Binder mutations against Barwin

The target is Barwin from Corchorus olitorius.

Target sequence: MEKIRMSMILLLGCLVASATAQSASNAKAFWAEFKAKEHHWDLNEVGVYCSQWQVFTDKPLEWRSKYNWTAFCGDVGPVGLEACGRCLNVTNLHDPNGKPVTVRILDMCTIPSLVLERDVFDAMDTPDSQGITIGHLIVSYKFVDCGDYPSIRLYPDE

Starting binder sequence: DDDYYVDIKFRYIKLSDGTLQLRITINIKKKDDPIQILIYIMIDIDPDGNVTVVVDVVVVDDN

Here is the predicted structure of the unmutated complex.
């Protein structure tokens, strides 16, 4: 019984950690012109992957514009529909003084990477613009809570 | 009563490394059927002319 209990505790701990802490390092991040603001943050006008589902296209402007957009097809974490709407905290590994940036996944990509809006890429780049020169950044990323509160406020007193 | 609705969208993107992407989304719905088929095709052409194709097919059942 002691061996069984310890094994079950370790398995549950691993499952919880996997579910809550998906991250990777040494990923490539490209940029592309989404022009989300120019298209009024309309997922259909830009033609992002997640525009295929009404649950995302019908989100209010506040939600659609809360974070800059990214495509995601990295080696760690969900891709495709299951990735839609989720947030990544992204750090440029080649800028020791750089601050991480949070982005929302609304698009898919082909080779394992992120594809950032140009303004996000430029803001994360080194002061001497190594990312622009090379054509990509080397980043780490972590799936994080977007802070899209609050389903808690909507329970009825009935 | 076998009406199908097909919506096809194209998107063209240039990546920062010079790769050109063509995106094709095909949405197939039958009028009286909760089943929807979504086909997403991505075609990348890198600066050397190499082509990569990725196809994602999702079947959605609203029931």
């Amino acid at each position: 019984m002691e061996k069984i209990r310890m094994s079950m505790i370790l398995l549950l701990g691993c499952l919880v950690a996997s579910a809550t802490a998906q991250s990777a390092s040494n990923a490539k991040a490209f940029w592309a012109e989404f022009k989300a603001k120019e298209h009024h943050w309309d997922l259909n006008e830009v033609g992002v992957y997640c525009s295929q589902w009404q649950v995302f296209t019908d989100k209010p402007l506040e939600w659609r514009s809360k974070y800059n957009w990214t495509a995601f097809c990295g080696d760690v974490g969900p891709v495709g529909l299951e990735a839609c709407g989720r947030c990544l905290n992204v750090t440029n590994l080649h800028d020791p003084n750089g601050k991480p940036v949070t982005v929302r996944i609304l698009d898919m990509c082909t080779i394992p990477s992120l594809v950032l809006e140009r303004d996000v890429f430029d803001a994360m780049d080194t002061p001497d613009s190594q990312g622009i020169t090379i054509g990509h950044l080397i980043v780490s990323y972590k799936f994080v809570d977007c802070g899209d509160y609050p389903s808690i406020r909507l329970y009825p007193d009935e | 009563d076998d009406d199908y609705y097909v919506d096809i969208k194209f998107r063209y993107i240039k990546l920062s490394d010079g790769t050109l992407q063509l995106r094709i989304t095909i949405n197939i719905k039958k009028k009286d059927d909760p089943i929807q088929i979504l086909i997403y095709i991505m075609i990348d052409i890198d600066p050397d002319g190499n082509v990569t194709v990725v196809v994602d097919v999702v079947v959605v059942d609203d029931n």

All structures and effects on binding described here come from computation, not from experiment.

The first mutant is R11S+S16N+L38H+M42W. Binder Arg11 forms a salt bridge with target Asp107, and Ser16 hydrogen-bonds to the backbone of target Trp31 and Gly135. Leu38 rests on target Trp53, and Met42 on target Met108, Cys109 and Thr110. The mutant is inferior to the starting design by the score. It has no reliably placed complex, so no single mutation can be blamed.

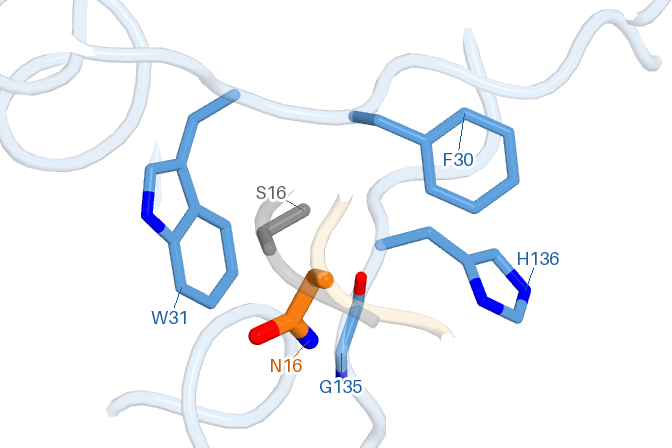
S16N is shown near target Phe30, Trp31 and Gly135, with the old side chain gray, the new one orange and target residues blue. Only one of the repeated predictions is pictured each time, with dashes for its possible hydrogen bonds; only those that persist from model to model count as bonds in the text.

R11N+L15F+D17S also alters the starting design. Besides its salt bridge, binder Arg11 hydrogen-bonds to the backbone of target Val46 and Gly47, while Leu15 lies against target Val115 and Asp17 against target Phe30. These mutations are predicted to destabilize the complex. The binder's placement is too uncertain to show why.

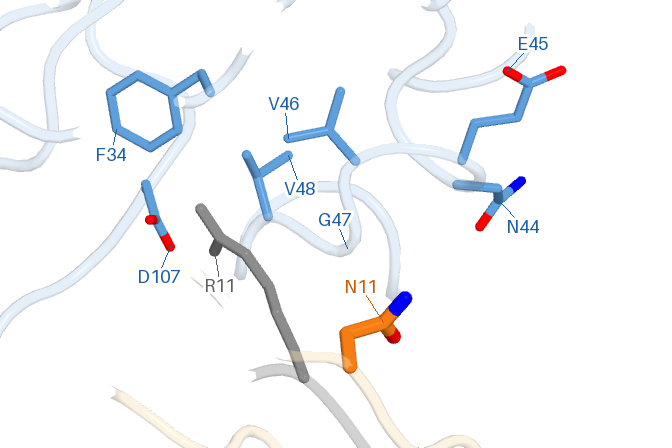
R11N is shown with target Val46, Gly47, Val48 and Asp107.

R11E+R23K+Q36S replaces two binder arginines that pair with target Asp107, and a glutamine with no lasting contact. The modelled interface deteriorates, and no dependable binding mode emerges. Glu11 may be repelled by the aspartate that Arg11 attracted.

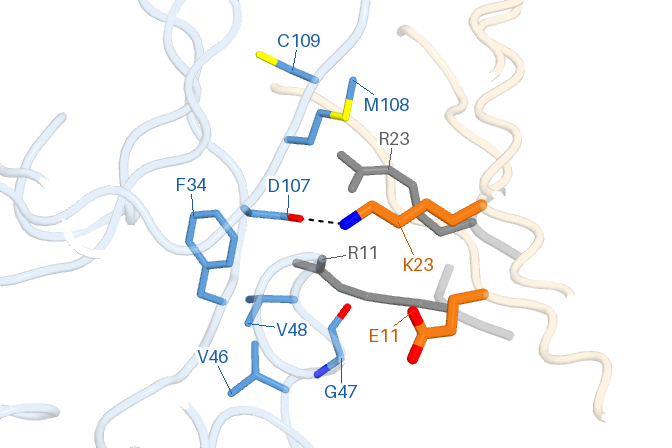
R11E and R23K are shown with target Val46, Gly47, Asp107 and Met108.

In D17N+Q21R+L38D, the original binder residues touch target Phe30, Thr110 (faintly) and Trp53, respectively. The score rates this mutant inferior. The binder shifts, and its Arg21 gains a salt bridge to target Asp107 while its Arg11 loses one. Asn17 keeps its contact, but Asp38 finds no partner. The new arginine seems merely to trade places with the old, and a short carboxylate probably packs poorly against tryptophan.

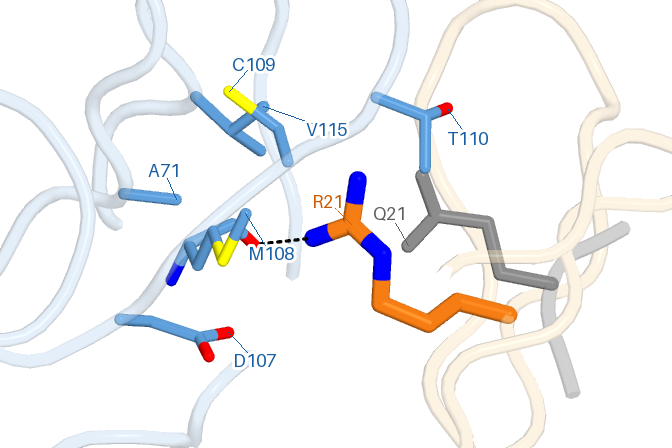
Q21R is shown with target Asp107, Met108, Cys109 and Thr110.

K14W+Q21N+D44Y changes binder Lys14, which grazes target Trp31 and Ala32, along with Gln21 and Asp44, both near target Thr110. Asp44 hydrogen-bonds to that threonine. The predicted effect is destabilizing. Tyr44 packs without the hydrogen bond, and Trp14 and Asn21 make only glancing contact. The binder moves and its Arg11 loses the salt bridge, so the added aromatic bulk apparently brings too little in return.

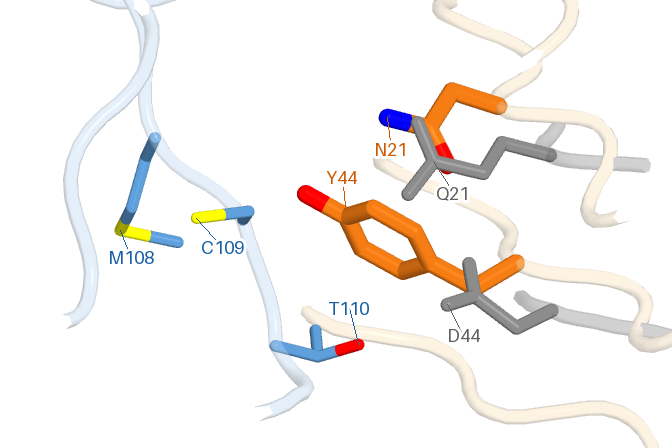
D44Y and Q21N are shown with target Met108, Cys109 and Thr110.

L15W+Q21W+L38H puts rings at binder positions facing target Val115, Thr110 and Trp53, respectively. By the score it is inferior to the starting design, which remains the running best. The tryptophans may crowd the interface, but there is no trustworthy complex in which to check.

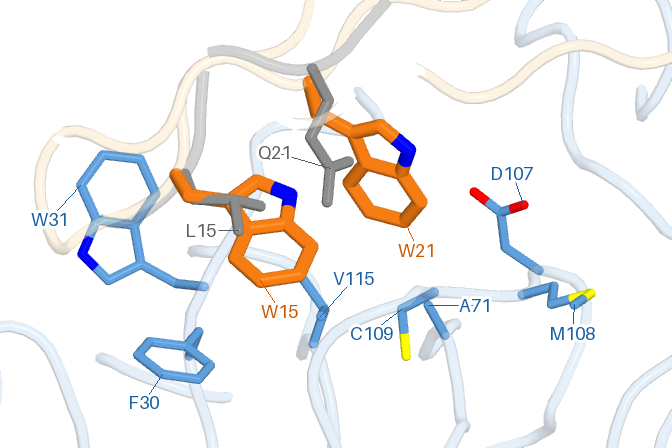
L15W and Q21W are shown with target Phe30, Trp31, Met108 and Val115.

Next is K9R+Y12R+R23K+Y40F. Binder Lys9 brushes target Asn44, Tyr12 has no regular partner, Arg23 binds target Asp107 and the Met108 backbone, and Tyr40 packs against target Tyr49 and Gln52. The modelled interface improves, and this mutant becomes the running best. Arg9 hydrogen-bonds to target Ser51, Lys23 preserves the arginine's interactions, and Phe40 extends its packing to target Trp53. Arg12 stays off the interface. Longer polar reach at 9 and a nonpolar ring at 40 may both help, though neither is tested alone.

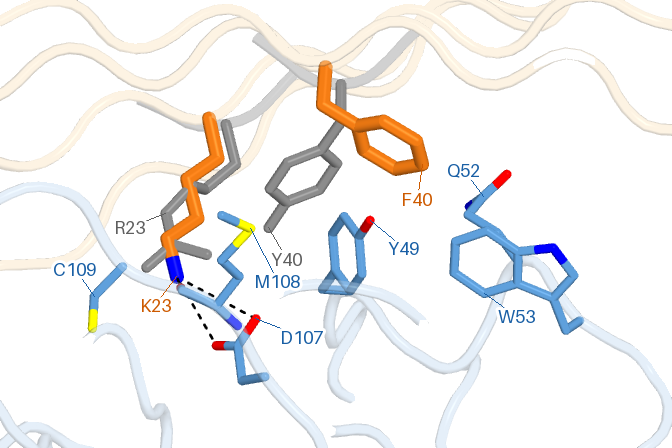
Y40F and R23K are shown with target Tyr49, Gln52, Trp53 and Asp107.

R11V+D17N+D56S replaces binder Arg11, still paired with target Asp107, Asp17 on target Phe30, and Asp56, which hydrogen-bonds to target Tyr49. It is predicted to stabilize the complex, and all three mutations are carried forward. The binder repositions, with Val11 against target Val46, Asn17 still on Phe30 and Ser56 hydrogen-bonded to target Gln52. Arg11 is therefore dispensable in this setting. Perhaps binder Lys23 is partner enough for Asp107, and shedding two carboxylates suits a fairly acidic target surface.

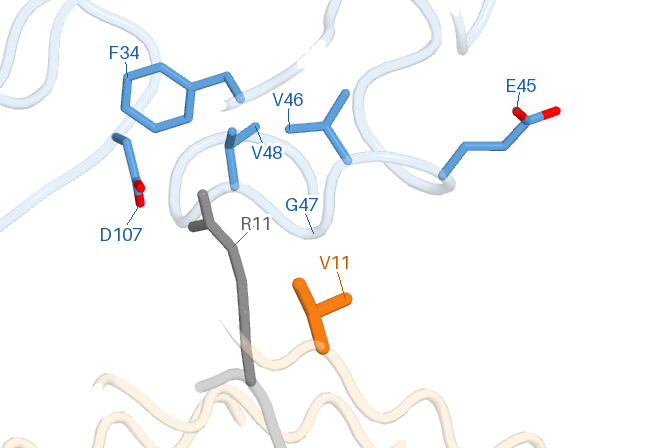
R11V is shown with target Glu45, Val46, Gly47 and Asp107.

In R9K+L38K+F40E, binder Arg9 starts against target Asn44, Leu38 skims target Gln52, and Phe40 covers target Val48, Tyr49 and Gln52. The mutant is far inferior by the score. The binder shifts, and although Lys9 and Lys38 make hydrogen bonds, Glu40 retains only the Tyr49 contact and lies close to target Asp107. Lost aromatic packing and repulsion between like charges are the likeliest causes.

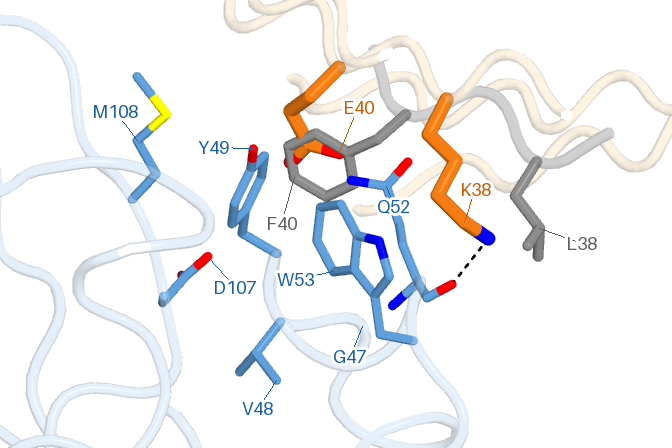
F40E and L38K are shown with target Tyr49, Gln52, Trp53 and Asp107.

K14W+K23Y+S56D+V58N alters binder Lys14 at the edge of target Trp31, Lys23 on target Asp107 and Gly47, and Ser56 and Val58 beside target Gln52. Val58 also meets target Trp53. The modelled interface deteriorates sharply, leaving no credible arrangement of the chains. Removing the positive partner of Asp107 is a plausible cause, but its share cannot be separated.

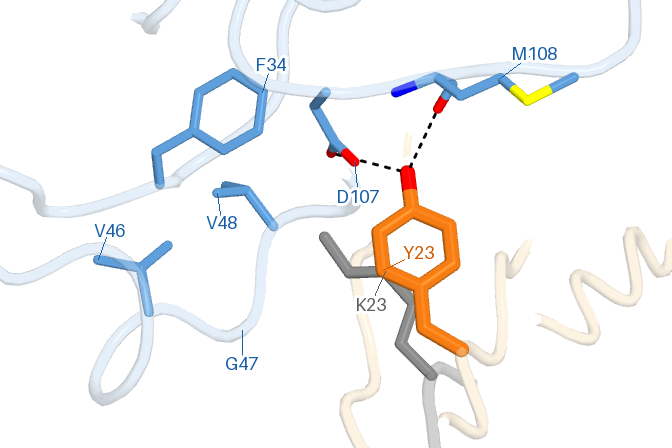
K23Y is shown with target Gly47, Asp107 and Met108.

T25L+L38K+V60Y changes binder Thr25 and Val60, neither in steady contact, and Leu38, which only skims target Gln52. This mutant is superior by the score and becomes the running best. Leu25 packs against target Gly47 and Lys38 against Gln52. Tyr60 rests on target Trp53 and hydrogen-bonds to the backbone of target Gln52 and Gln54. Longer side chains appear to widen the interface from underused positions. That Lys38 is tolerated here also strengthens the case against Glu40 in the earlier mutant.

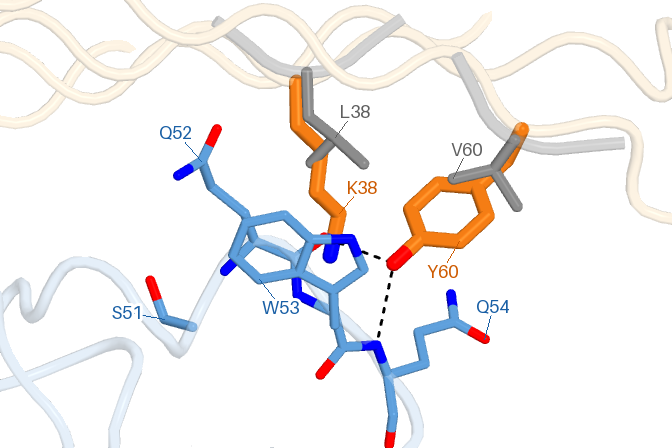
V60Y and L38K are shown with target Gln52, Trp53 and Gln54.

S16T+K23I+Y60E replaces binder Ser16, hydrogen-bonded to target Trp31 and Gly135, Lys23, paired with target Asp107, and Tyr60, lying on target Trp53. It is predicted to destabilize the complex severely. Thr16 still touches Trp31 but makes no hydrogen bonds, Ile23 cannot form a salt bridge, and Glu60 contacts only target Gln54. Weakening separate anchors at once probably accounts for the size of the loss.

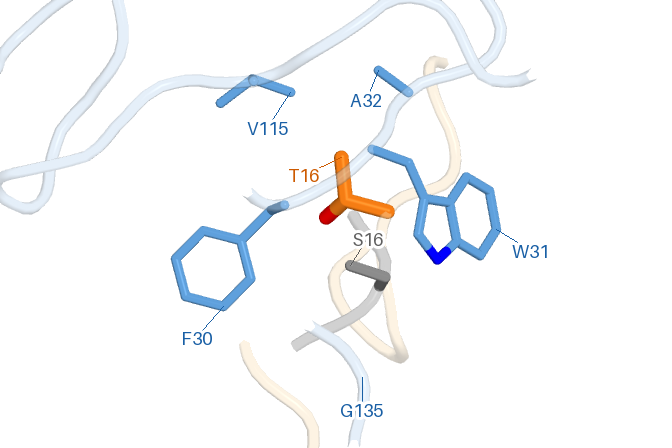
S16T is shown with target Phe30, Trp31, Ala32 and Gly135.

K14Y+S16V+N17I centers on the binder loop. Lys14 lightly touches target Trp31, Ser16 hydrogen-bonds to Trp31 and Gly135 of the target, and Asn17 lies on target Phe30. The score finds it greatly inferior. Tyr14 adds little, Ile17 moves to target Ile134 and Gly135, and Val16 packs without any of the serine's hydrogen bonds. Both threonine and valine at 16 lose even the backbone-to-backbone bond, suggesting that a β-branched side chain disturbs this loop.

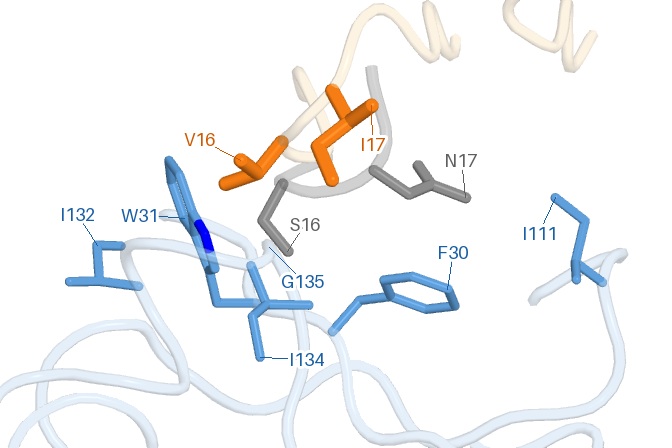
S16V and N17I are shown with target Phe30, Trp31, Ile134 and Gly135.

I13Y+L25V+M42F reshapes the binder's nonpolar contacts: Ile13 with target Ala32 and Phe34, Leu25 with target Gly47, and Met42 with target Met108 and Cys109. A large deterioration of the modelled interface follows. Tyr13 hydrogen-bonds to the target Val46 backbone but leaves Ala32, Val25 switches to target Gln52, and Phe42 exchanges Cys109 for target Tyr49. Binder Lys23 also loses its bond to Gly47. The rigid rings and shorter valine probably fit less closely than the original side chains.

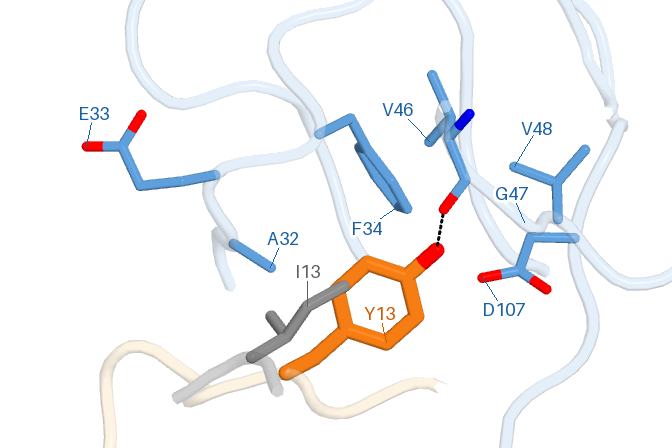
I13Y is shown with target Ala32, Phe34 and Val46.

K38R+D44V+V57I changes binder Lys38, packed on target Gln52, Asp44, hydrogen-bonded to target Thr110, and Val57, just within reach of Gln52. The score is about level with the running best, which is retained. Arg38 gains a hydrogen bond to the target Ser51 backbone, Val44 nearly loses touch with Thr110, and Ile57 remains peripheral. Gains and losses may cancel, or these positions may simply be tolerant.

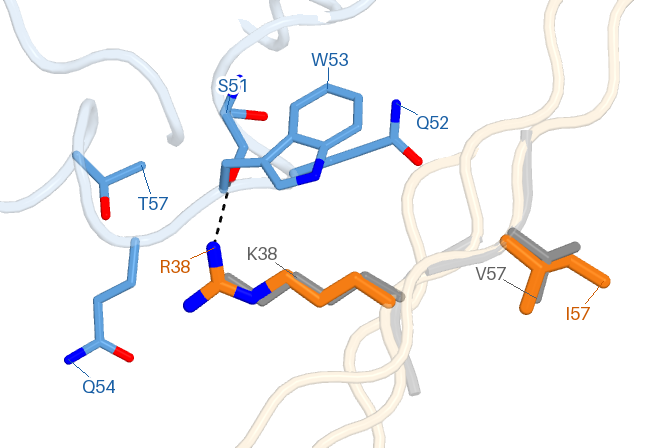
K38R and V57I are shown with target Ser51, Gln52 and Trp53.

R9P+V11R+F40Y replaces binder Arg9, hydrogen-bonded to the backbone of target Asn44 and Glu45, Val11, now only grazing target Val46 and Gly47, and Phe40 on target Tyr49 and Gln52. Strong destabilization is predicted. Pro9 has no stable contact, and Arg11 turns to Glu45 without regaining its original salt bridge. Tyr40 keeps the packing, but binder Ile13 loses target Ala32 and Phe34. Proline probably both removes an anchor and distorts the strand, although two reversions accompany it.

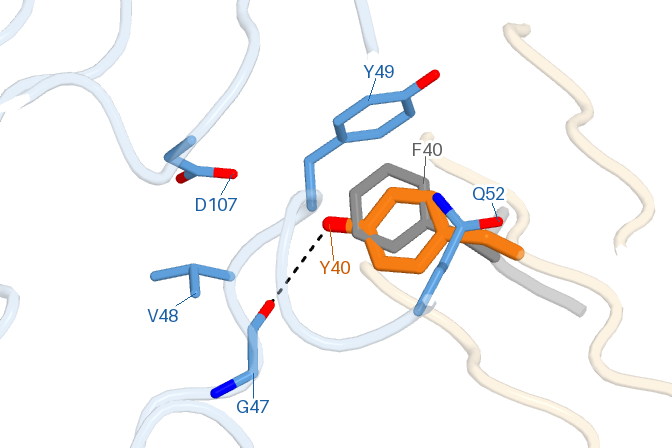
F40Y is shown with target Val48, Tyr49, Gln52 and Asp107.

The best design overall carries K9R+R11V+Y12R+D17N+R23K+T25L+L38K+Y40F+D56S+V60Y. It is far superior to the starting design by the score, and its interface is predicted with confidence.

Final binder sequence: DDDYYVDIRFVRIKLSNGTLQLKILINIKKKDDPIQIKIFIMIDIDPDGNVTVVVSVVVYDDN

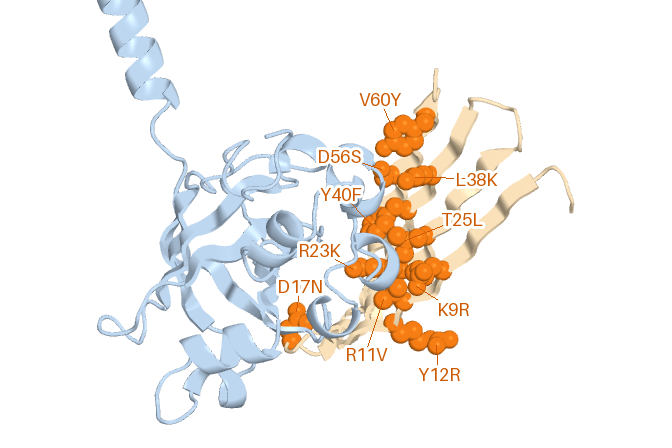
The whole final complex is shown with the target pale blue, the binder pale orange and the side chains that differ from the start as orange spheres.

Against this target, the predictions favor a binder sheet with nonpolar packing and a few polar anchors, though every mutation was judged in combination with others. The favored anchors are serine at binder position 16 for the target Trp31 and Gly135 backbone, a positive residue at 23 for target Asp107, and arginine at 9 for the target Asn44 and Glu45 backbone.

For packing, they favor aliphatic side chains at binder positions 13 and 15 against target Ala32, Phe34 and Val115, leucine at 25 on target Gly47, and methionine at 42 on target Met108 and Cys109. Target Tyr49, Gln52 and Trp53 are best served by binder Phe40, Val58 and Tyr60, supported by Ser56 and a lysine or arginine at 38.

The predictions argue against acidic residues at binder positions 11 and 40 near target Asp107, an uncharged residue at 23, β-branching at 16, proline at 9, and bulky rings at 13, 15 or 42.